# Designing a nanobody against an FDX-ACB domain

The target is the FDX-ACB domain of the phenylalanine--tRNA ligase beta subunit from Corynebacterium glutamicum.

Target sequence: SSFPALHQDIALVVDETIPAEDVRAVVEAGAGELIETVELFDVYRSEQLGENKKSLAFSLRFRATDRTLTDEEANEARLQAAELAKEKFNAEMR

Starting nanobody (VHH): QGQLVESGGGLVQPGGSLRLSCADAGSSFFIYTVGWYRQAPGKERELVARIKVLGKTDYADFVKGRFTISRDNAKSTLYLQMNSLKPEDTAMYYCAKSRYRRGRPIKTYWGQGTRVTVSA

In silico complex, binder last:
């Protein structure tokens, strides 16, 4: 049987030169062991972000094989992903 | 996809210390949970310690504060400082790096092992 997934979004502002796939892999790693998928669904650019910046929006799906997850666990995992991205890429969560 | 090479094993008297190292030739060390496992003759391989991507550690109960795991992502190297060694710590020690999904390991890469012998 399968247990329900929990969904979180994260938007990260990074330098334009950083490949989105590199950010996705770091988000996946930082999200921890309960991650199921990390998918890029939007790339946003504006003058307000700056000329050399882009905002990457990721959809995070969490699931365990043996229990139902809490919203608190999924949110904590999302914040850990943002933390690793900040360390690696100086990414800022928006 | 990973070339893990352990070193630092050897023969040591009870109460002695050893420092194990595991070098990862791969380019993505920092995204893995990494750990040390051991296997004595005739026994199953068992976890000794692991350290997660953001640095949280798990130790087997038998370690009881005697061993310290650490990682250096810049050097792609995992370490195990082993103090107060006992004869029952005699085993082949392996490093491993793992990716997890849904709370389970989905891929694990293993080193070849380094032998630790603790005897008078």
């Amino acid at each position: 049987s399968s247990f329900p997934a929990l969904h979180q979004d994260i938007a990260l502002v990074v330098d334009e030169t950083i490949p989105a796939e590199d950010v996705r892999a770091v988000v996946e790693a930082g999200a921890g062991e309960l991650i199921e998928t990390v998918e890029l669904f939007d790339v946003y650019r504006s003058e307000q972000l700056g000329e050399n910046k882009k905002s990457l929006a990721f959809s995070l799906r969490f699931r365990a094989t043996d229990r139902t997850l809490t919203d608190e666990e999924a949110n904590e995992a999302r914040l850990q992903a943002a933390e690793l991205a900040k360390e690696k890429f100086n990414a800022e969560m928006r | 996809q990973g070339q893990l090479v352990e070193s630092g094993g050897g023969l040591v008297q009870p109460g002695g210390s050893l420092r194990l190292s595991c070098a990862d030739a791969g380019s993505s060390f920092f995204i893995y949970t990494v750990g040390w496992y051991r296997q004595a003759p005739g026994k199953e391989r068992e976890l000794v310690a692991r350290i997660k991507v953001l640095g949280k550690t798990d130790y087997a109960d038998f370690v009881k504060g005697r061993f310290t795991i650490s990682r250096d992502n810049a050097k792609s190297t995992l370490y195990l400082q082993m103090n107060s060694l006992k004869p029952e710590d005699t085993a082949m020690y392996y490093c491993a790096k793992s990716r997890y999904r849904r709370g389970r390991p989905i891929k694990t890469y293993w080193g070849q092992g380094t032998r630790v012998t603790v005897s008078a």

The target's site spans a helical surface, including Ala25, Val26, Ala29, Gln80, Leu84 and Lys88, and neighbouring loops and strands carrying Glu33 through Glu36 and Arg63 through Thr65.

All structures and binding changes here are computed, not measured. Each candidate makes substitutions in the running best, initially the starting nanobody. Numbering is sequential along each chain and follows no antibody scheme.

## 1. Thr33 to Arg

Does changing Thr33 to Arg in CDR1 give a candidate that outperforms the starting nanobody?

Prediction: No, it underperforms by far. The binder's threonine only grazes target Glu33, and with arginine no reliable binding arrangement emerges. The charges are complementary, but there may be no room for so long a side chain.

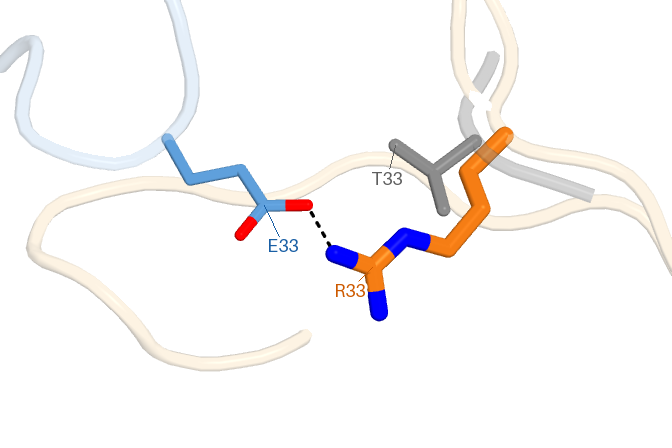
Thr33 to Arg beside target Glu33, with the old side chain gray, the new one orange and the target blue. Each close-up shows one of several predicted models, with close polar atoms joined by dashes; a bond that most other predictions lack is treated as absent in the text.

## 2. Ser28 to Thr, Ile31 to Leu, Arg102 to Ala, Ile106 to Thr

Should these CDR1 and CDR3 substitutions together be considered a gain in binding?

Prediction: Yes, the candidate gains binding and becomes the running best. Binder Leu31 keeps isoleucine's contact with target Ala29 and adds Val26. Binder Ala102 retains the backbone hydrogen bonds to target Glu33 and Ile35. It gives up arginine's salt bridge to target Glu36 and contact with Thr65, but rests against Arg63 without a repelling charge. Binder positions 28 and 106 make no lasting contact before or after. Better packing and less repulsion are both plausible, though neither is isolated.

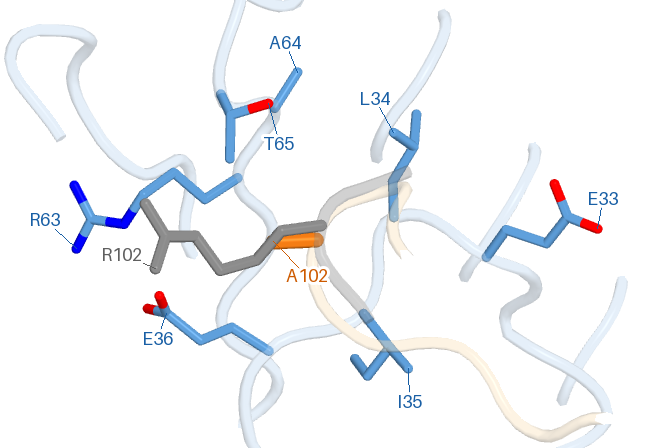
Arg102 to Ala among target Glu33, Ile35, Glu36, Arg63 and Thr65.

## 3. Lys52 to Arg

Would Lys52 to Arg in CDR2 be expected to raise or lower binding?

Prediction: Neither; binding likely stays about the same, and lysine is kept. The binder's lysine forms a salt bridge with target Glu33, which arginine merely brushes. Binder Arg101 also loses contact with target Glu36, so neither interaction seems decisive.

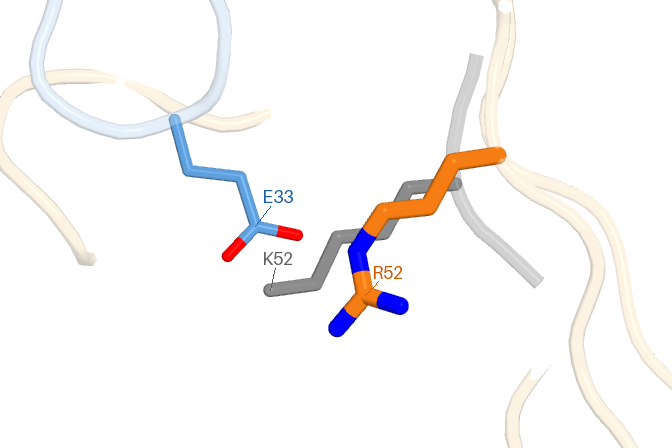
Lys52 to Arg beside target Glu33.

## 4. Asp58 to Asn

Is it correct that Asp58 to Asn in CDR2 outperforms the running best?

Prediction: Yes, slightly, and it is carried forward. Neither residue steadily touches the target, so contacts do not explain the gain. Removing a negative charge might suit this site's glutamates.

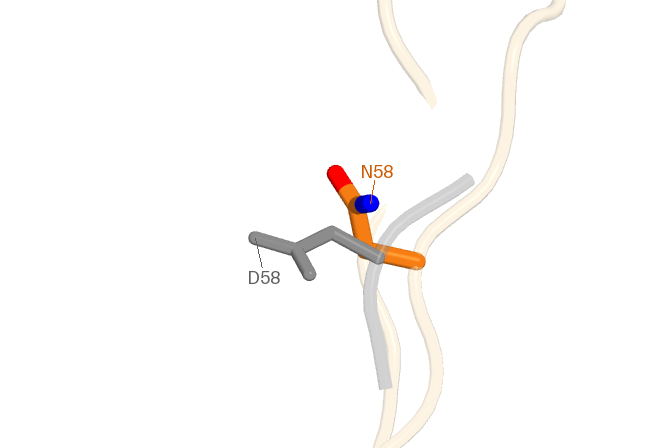
Asp58 to Asn, with no target residue close enough to draw.

## 5. Leu54 to Val

Does Leu54 to Val in CDR2 count as a gain in binding?

Prediction: No, it is about neutral, and leucine stays. Leucine lies against target Gln80 and Leu84, the shorter valine against Gly30 and Gln80. Binder Lys52 gains contact with target Glu33 and binder Lys56 pairs with target Glu76, while binder Arg104 leaves target Thr65. These shifts may cancel out.

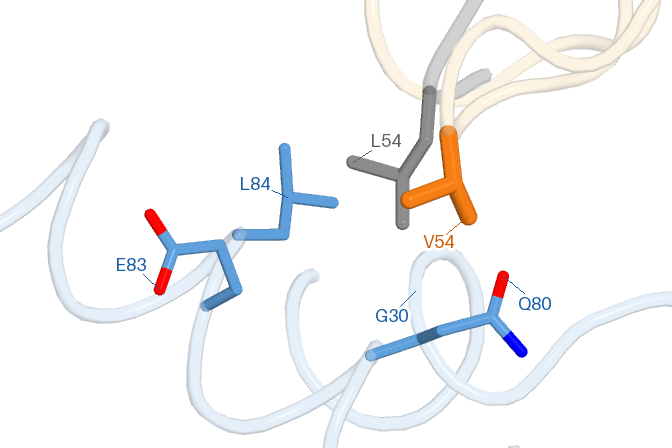
Leu54 to Val near target Gly30, Gln80 and Leu84.

## 6. Leu31 to Trp, Arg50 to Asn, Val53 to Phe, Ala102 to Gln

Would these substitutions across the three CDRs raise or lower binding?

Prediction: Lower it sharply, most likely. No dependable complex is found. In the running best, Leu31 and Val53 meet the target helix around Ala29, Arg50 pairs with target Glu33, and Ala102 bonds to the target backbone. Bulky rings may crowd the helix, but no single substitution can be blamed.

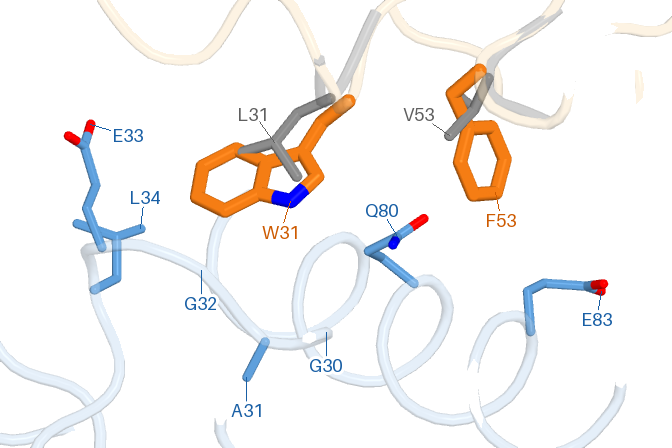
Leu31 to Trp and Val53 to Phe near target Gly30, Glu33 and Gln80, with the old binder laid onto the new pose.

## 7. Arg50 to Ile

Does Arg50 to Ile in CDR2 outperform the running best?

Prediction: No, it underperforms. Uncharged isoleucine loses arginine's salt bridge to target Glu33, and binder Val53 comes away from target Ala29. Binder Lys52 picks up a salt bridge to that glutamate, apparently without making up the difference.

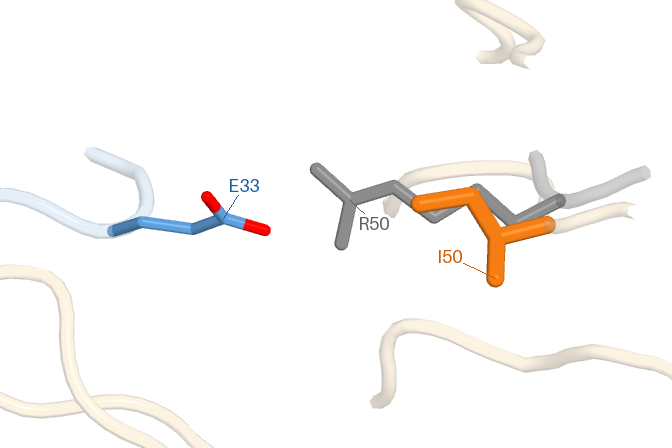
Arg50 to Ile beside target Glu33.

## 8. Leu31 to Val, Lys52 to Arg, Ala102 to Ser, Gly103 to Leu

Should this combination be considered a gain in binding?

Prediction: No, it loses a great deal. The binder cannot be placed with confidence. Previously its Leu31 covers target Ala25, Val26 and Ala29, its Lys52 skims target Glu33, and its Ala102 and Gly103 bond to the target backbone. Shortening position 31 or replacing the flexible glycine could each undo that fit.

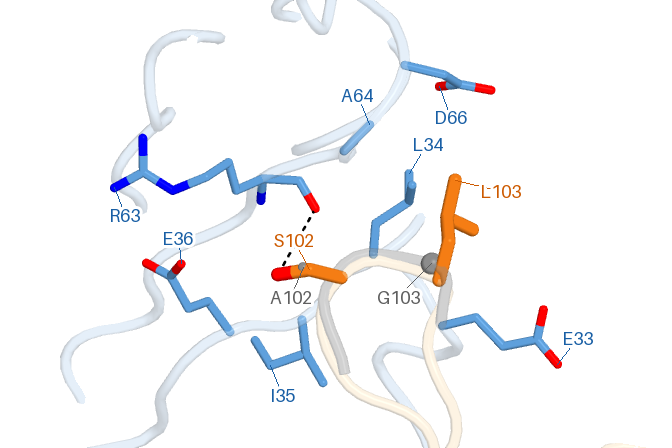
Ala102 to Ser and Gly103 to Leu near target Glu33, Ile35 and Arg63.

## 9. Phe30 to Asp, Leu31 to Tyr, Val53 to Asp, Tyr100 to Arg

Relative to the running best, would this set raise or lower binding?

Prediction: Lower it greatly, most likely. Binder Phe30, Leu31 and Val53 ordinarily cover the nonpolar patch around target Val26 and Ala29, while binder Tyr100 leans on target Glu33. The candidate has no convincing placement, perhaps partly because aspartates are costly to bury on such a patch.

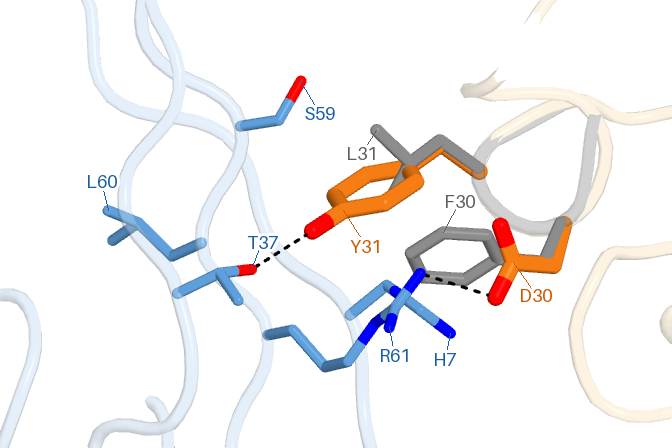
Leu31 to Tyr and Phe30 to Asp near target His7, Thr37 and Arg61, with the old binder laid onto the new pose.

## 10. Lys52 to Tyr, Arg101 to Tyr, Ala102 to Lys, Gly103 to Asn

Is it correct that this candidate outperforms the running best?

Prediction: No, it falls far short, with no trustworthy interface. Tyrosine cannot reproduce binder Arg101's salt bridge to target Glu28, and binder Lys102 could repel target Arg63. Replacing glycine may also strain the backbone bond to target Glu33. These effects cannot be separated here.

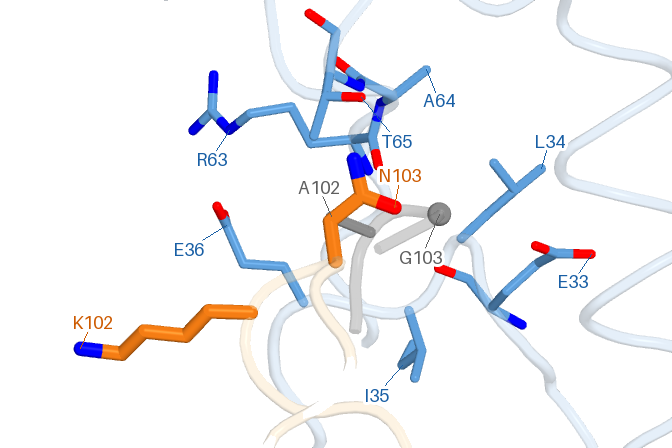
Gly103 to Asn and Ala102 to Lys near target Glu33, Ile35 and Arg63, with the old binder laid onto the new pose.

## 11. Leu31 to Arg

Is Leu31 to Arg in CDR1 a gain-of-binding substitution?

Prediction: No, it loses binding. Leucine touches target Ala25, Val26 and Ala29, whereas arginine keeps only Ala29. Binder Val53 and Leu54 also lose helix contacts, although binder Phe30 gains target Leu84 and binder Lys52 pairs with target Glu33. A charged side chain seems ill suited to this nonpolar surface.

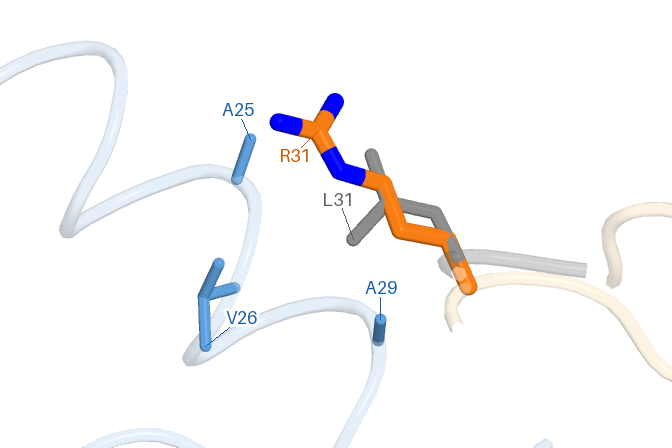
Leu31 to Arg beside target Ala25, Val26 and Ala29.

## 12. Leu31 to Val

Would Leu31 to Val alone raise or lower binding?

Prediction: Lower it steeply, most likely. Leucine's fit against the target helix gives way to an uncertain complex. Valine is also hydrophobic, but may be too short, since the similarly branched, longer isoleucine of the starting design does reach target Ala29.

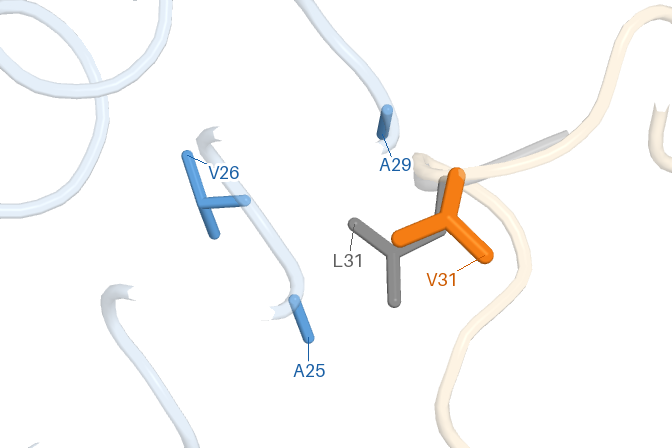
Leu31 to Val beside target Ala25, Val26 and Ala29.

## 13. Tyr100 to Arg, Ala102 to Phe, Gly103 to His, Arg104 to Leu

Does this altered CDR3 outperform the running best?

Prediction: No, it underperforms badly. The existing loop bonds to the backbone of target Glu33 and Ile35 and touches Arg63 and Thr65, while the candidate finds no settled position. Rings at binder positions 102 and 103 may block that close approach, though the other substitutions could contribute.

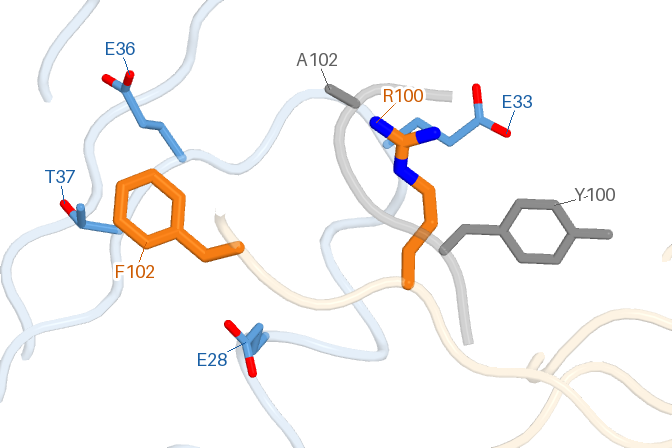
Ala102 to Phe and Tyr100 to Arg near target Glu28, Glu33 and Glu36, with the old binder laid onto the new pose.

## 14. Leu54 to Thr

Should Leu54 to Thr in CDR2 be considered a gain in binding?

Prediction: No, it loses binding. Threonine gives up leucine's contact with target Leu84 and scarcely reaches Gln80. Binder Phe30 also leaves target Val26, though binder Lys52 gains target Glu33. Because similarly sized valine is tolerated, polarity is the likelier problem.

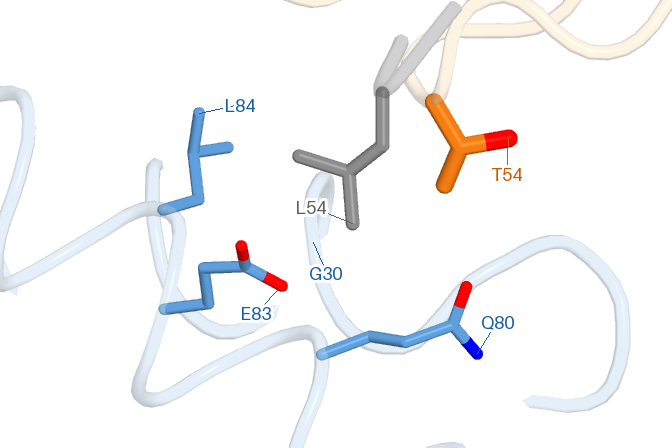
Leu54 to Thr near target Gly30, Gln80 and Leu84.

## 15. Tyr100 to Trp

Would Tyr100 to Trp in CDR3 raise or lower binding?

Prediction: Lower it, most likely. Both rings rest on target Glu33, and binder Lys52 even gains a salt bridge there. The contacts leave this loss unexplained.

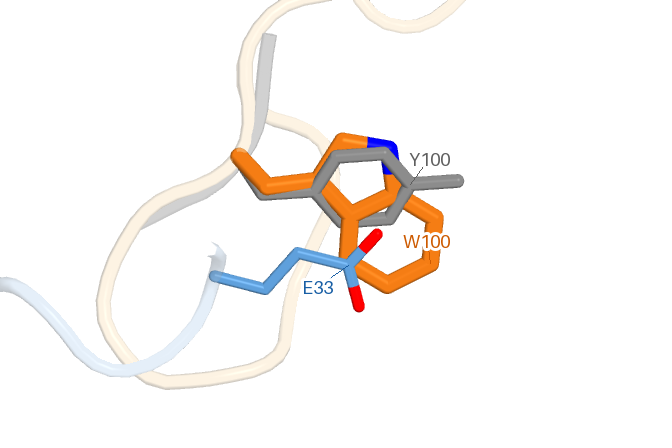
Tyr100 to Trp beside target Glu33.

## 16. Arg104 to Pro

Is it correct that Arg104 to Pro in CDR3 outperforms the running best?

Prediction: No, it does far worse. Arginine lies against target Thr65, and with proline no credible complex emerges. Proline restricts the backbone and may distort the adjoining binder residues that hydrogen-bond to the target.

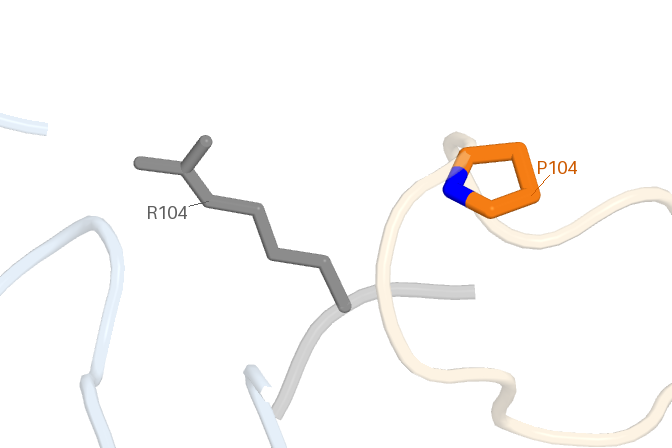
Arg104 to Pro, with the old binder laid onto the new pose and no target residue close enough to draw.

## 17. Arg99 to Lys

Does Arg99 to Lys in CDR3 count as a gain in binding?

Prediction: Yes, it gains binding and becomes the running best. Arginine forms a salt bridge with target Glu28, whereas lysine has no persistent partner. That does not explain the gain, but suggests the bridge is dispensable.

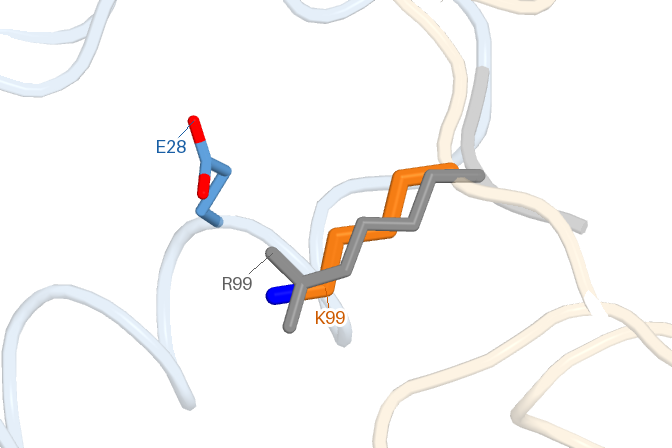
Arg99 to Lys near target Glu28.

## 18. Lys52 to Tyr

Would Lys52 to Tyr in CDR2 raise or lower binding?

Prediction: Neither; binding is likely about unchanged, and lysine stays. Both side chains contact target Glu33. That glutamate loses its hydrogen bond with binder Thr33 and salt bridge with binder Arg50, but a new bridge with binder Lys56 may compensate. Binder Arg101 also approaches the like-charged target Arg61.

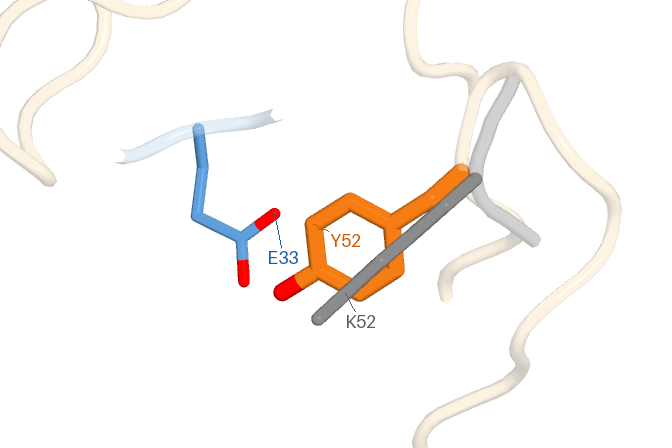
Lys52 to Tyr beside target Glu33.

## 19. Phe30 to Trp

Does Phe30 to Trp in CDR1 outperform the running best?

Prediction: No, it underperforms by a wide margin. Both rings touch target Val26 and Lys88, but binder Thr33 loses its hydrogen bond to target Glu33 and binder Val53 leaves target Ala29. The larger ring may push its neighbours out of position.

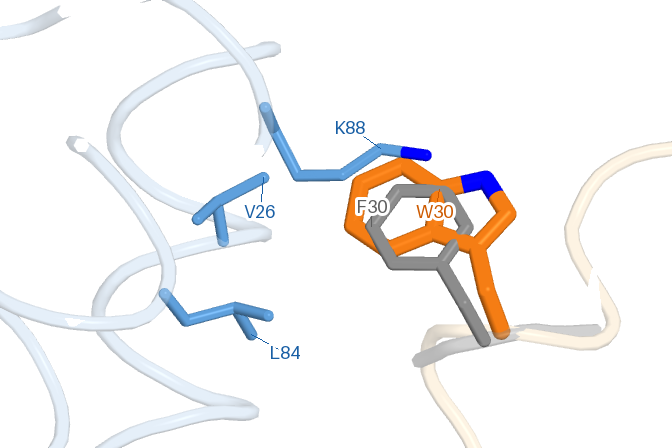
Phe30 to Trp near target Val26, Leu84 and Lys88.

## What does this target want from a binder?

The overall best is candidate 17, carrying Ser28 to Thr, Ile31 to Leu, Asp58 to Asn, Arg99 to Lys, Arg102 to Ala and Ile106 to Thr. It is predicted to bind far better than the starting nanobody, with moderate confidence in the modelled interface.

Final sequence: QGQLVESGGGLVQPGGSLRLSCADAGSTFFLYTVGWYRQAPGKERELVARIKVLGKTNYADFVKGRFTISRDNAKSTLYLQMNSLKPEDTAMYYCAKSKYRAGRPTKTYWGQGTRVTVSA

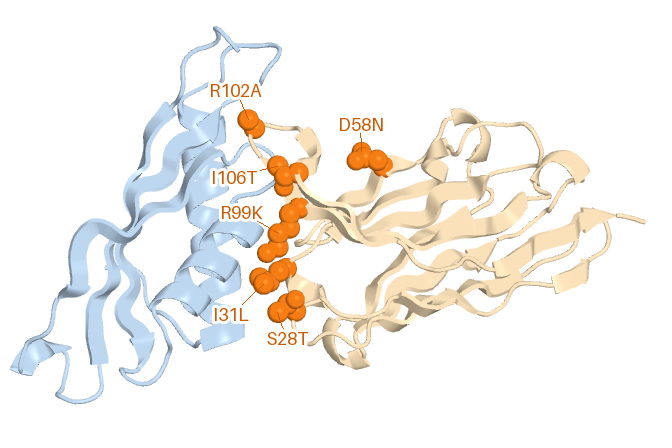
The final complex, with the target pale blue, the binder pale orange and the substituted side chains as orange spheres.

On the target's helices, the predictions favor hydrophobic side chains of the proper size: binder Phe30 against target Val26 and Lys88, binder Leu31 and Val53 around target Ala29, and leucine or valine at binder position 54 by target Gln80.

Around target Glu33, they favor the binder's hydrogen-bonding Thr33, positively charged Arg50 and aromatic Tyr100, while position 52 accepts lysine, arginine or tyrosine. In CDR3, small Ala102 and Gly103 bond to the target backbone, flanked by binder Arg101 on target Glu36 and binder Arg104 on target Thr65. The case for those small residues rests only on combined substitutions. Binder Asn58, slightly, and Lys99 are favored without steady contacts.

The predictions argue against arginine at binder positions 31 or 33, valine at 31, isoleucine at 50, threonine at 54, tryptophan at 30 or 100, and proline at 104.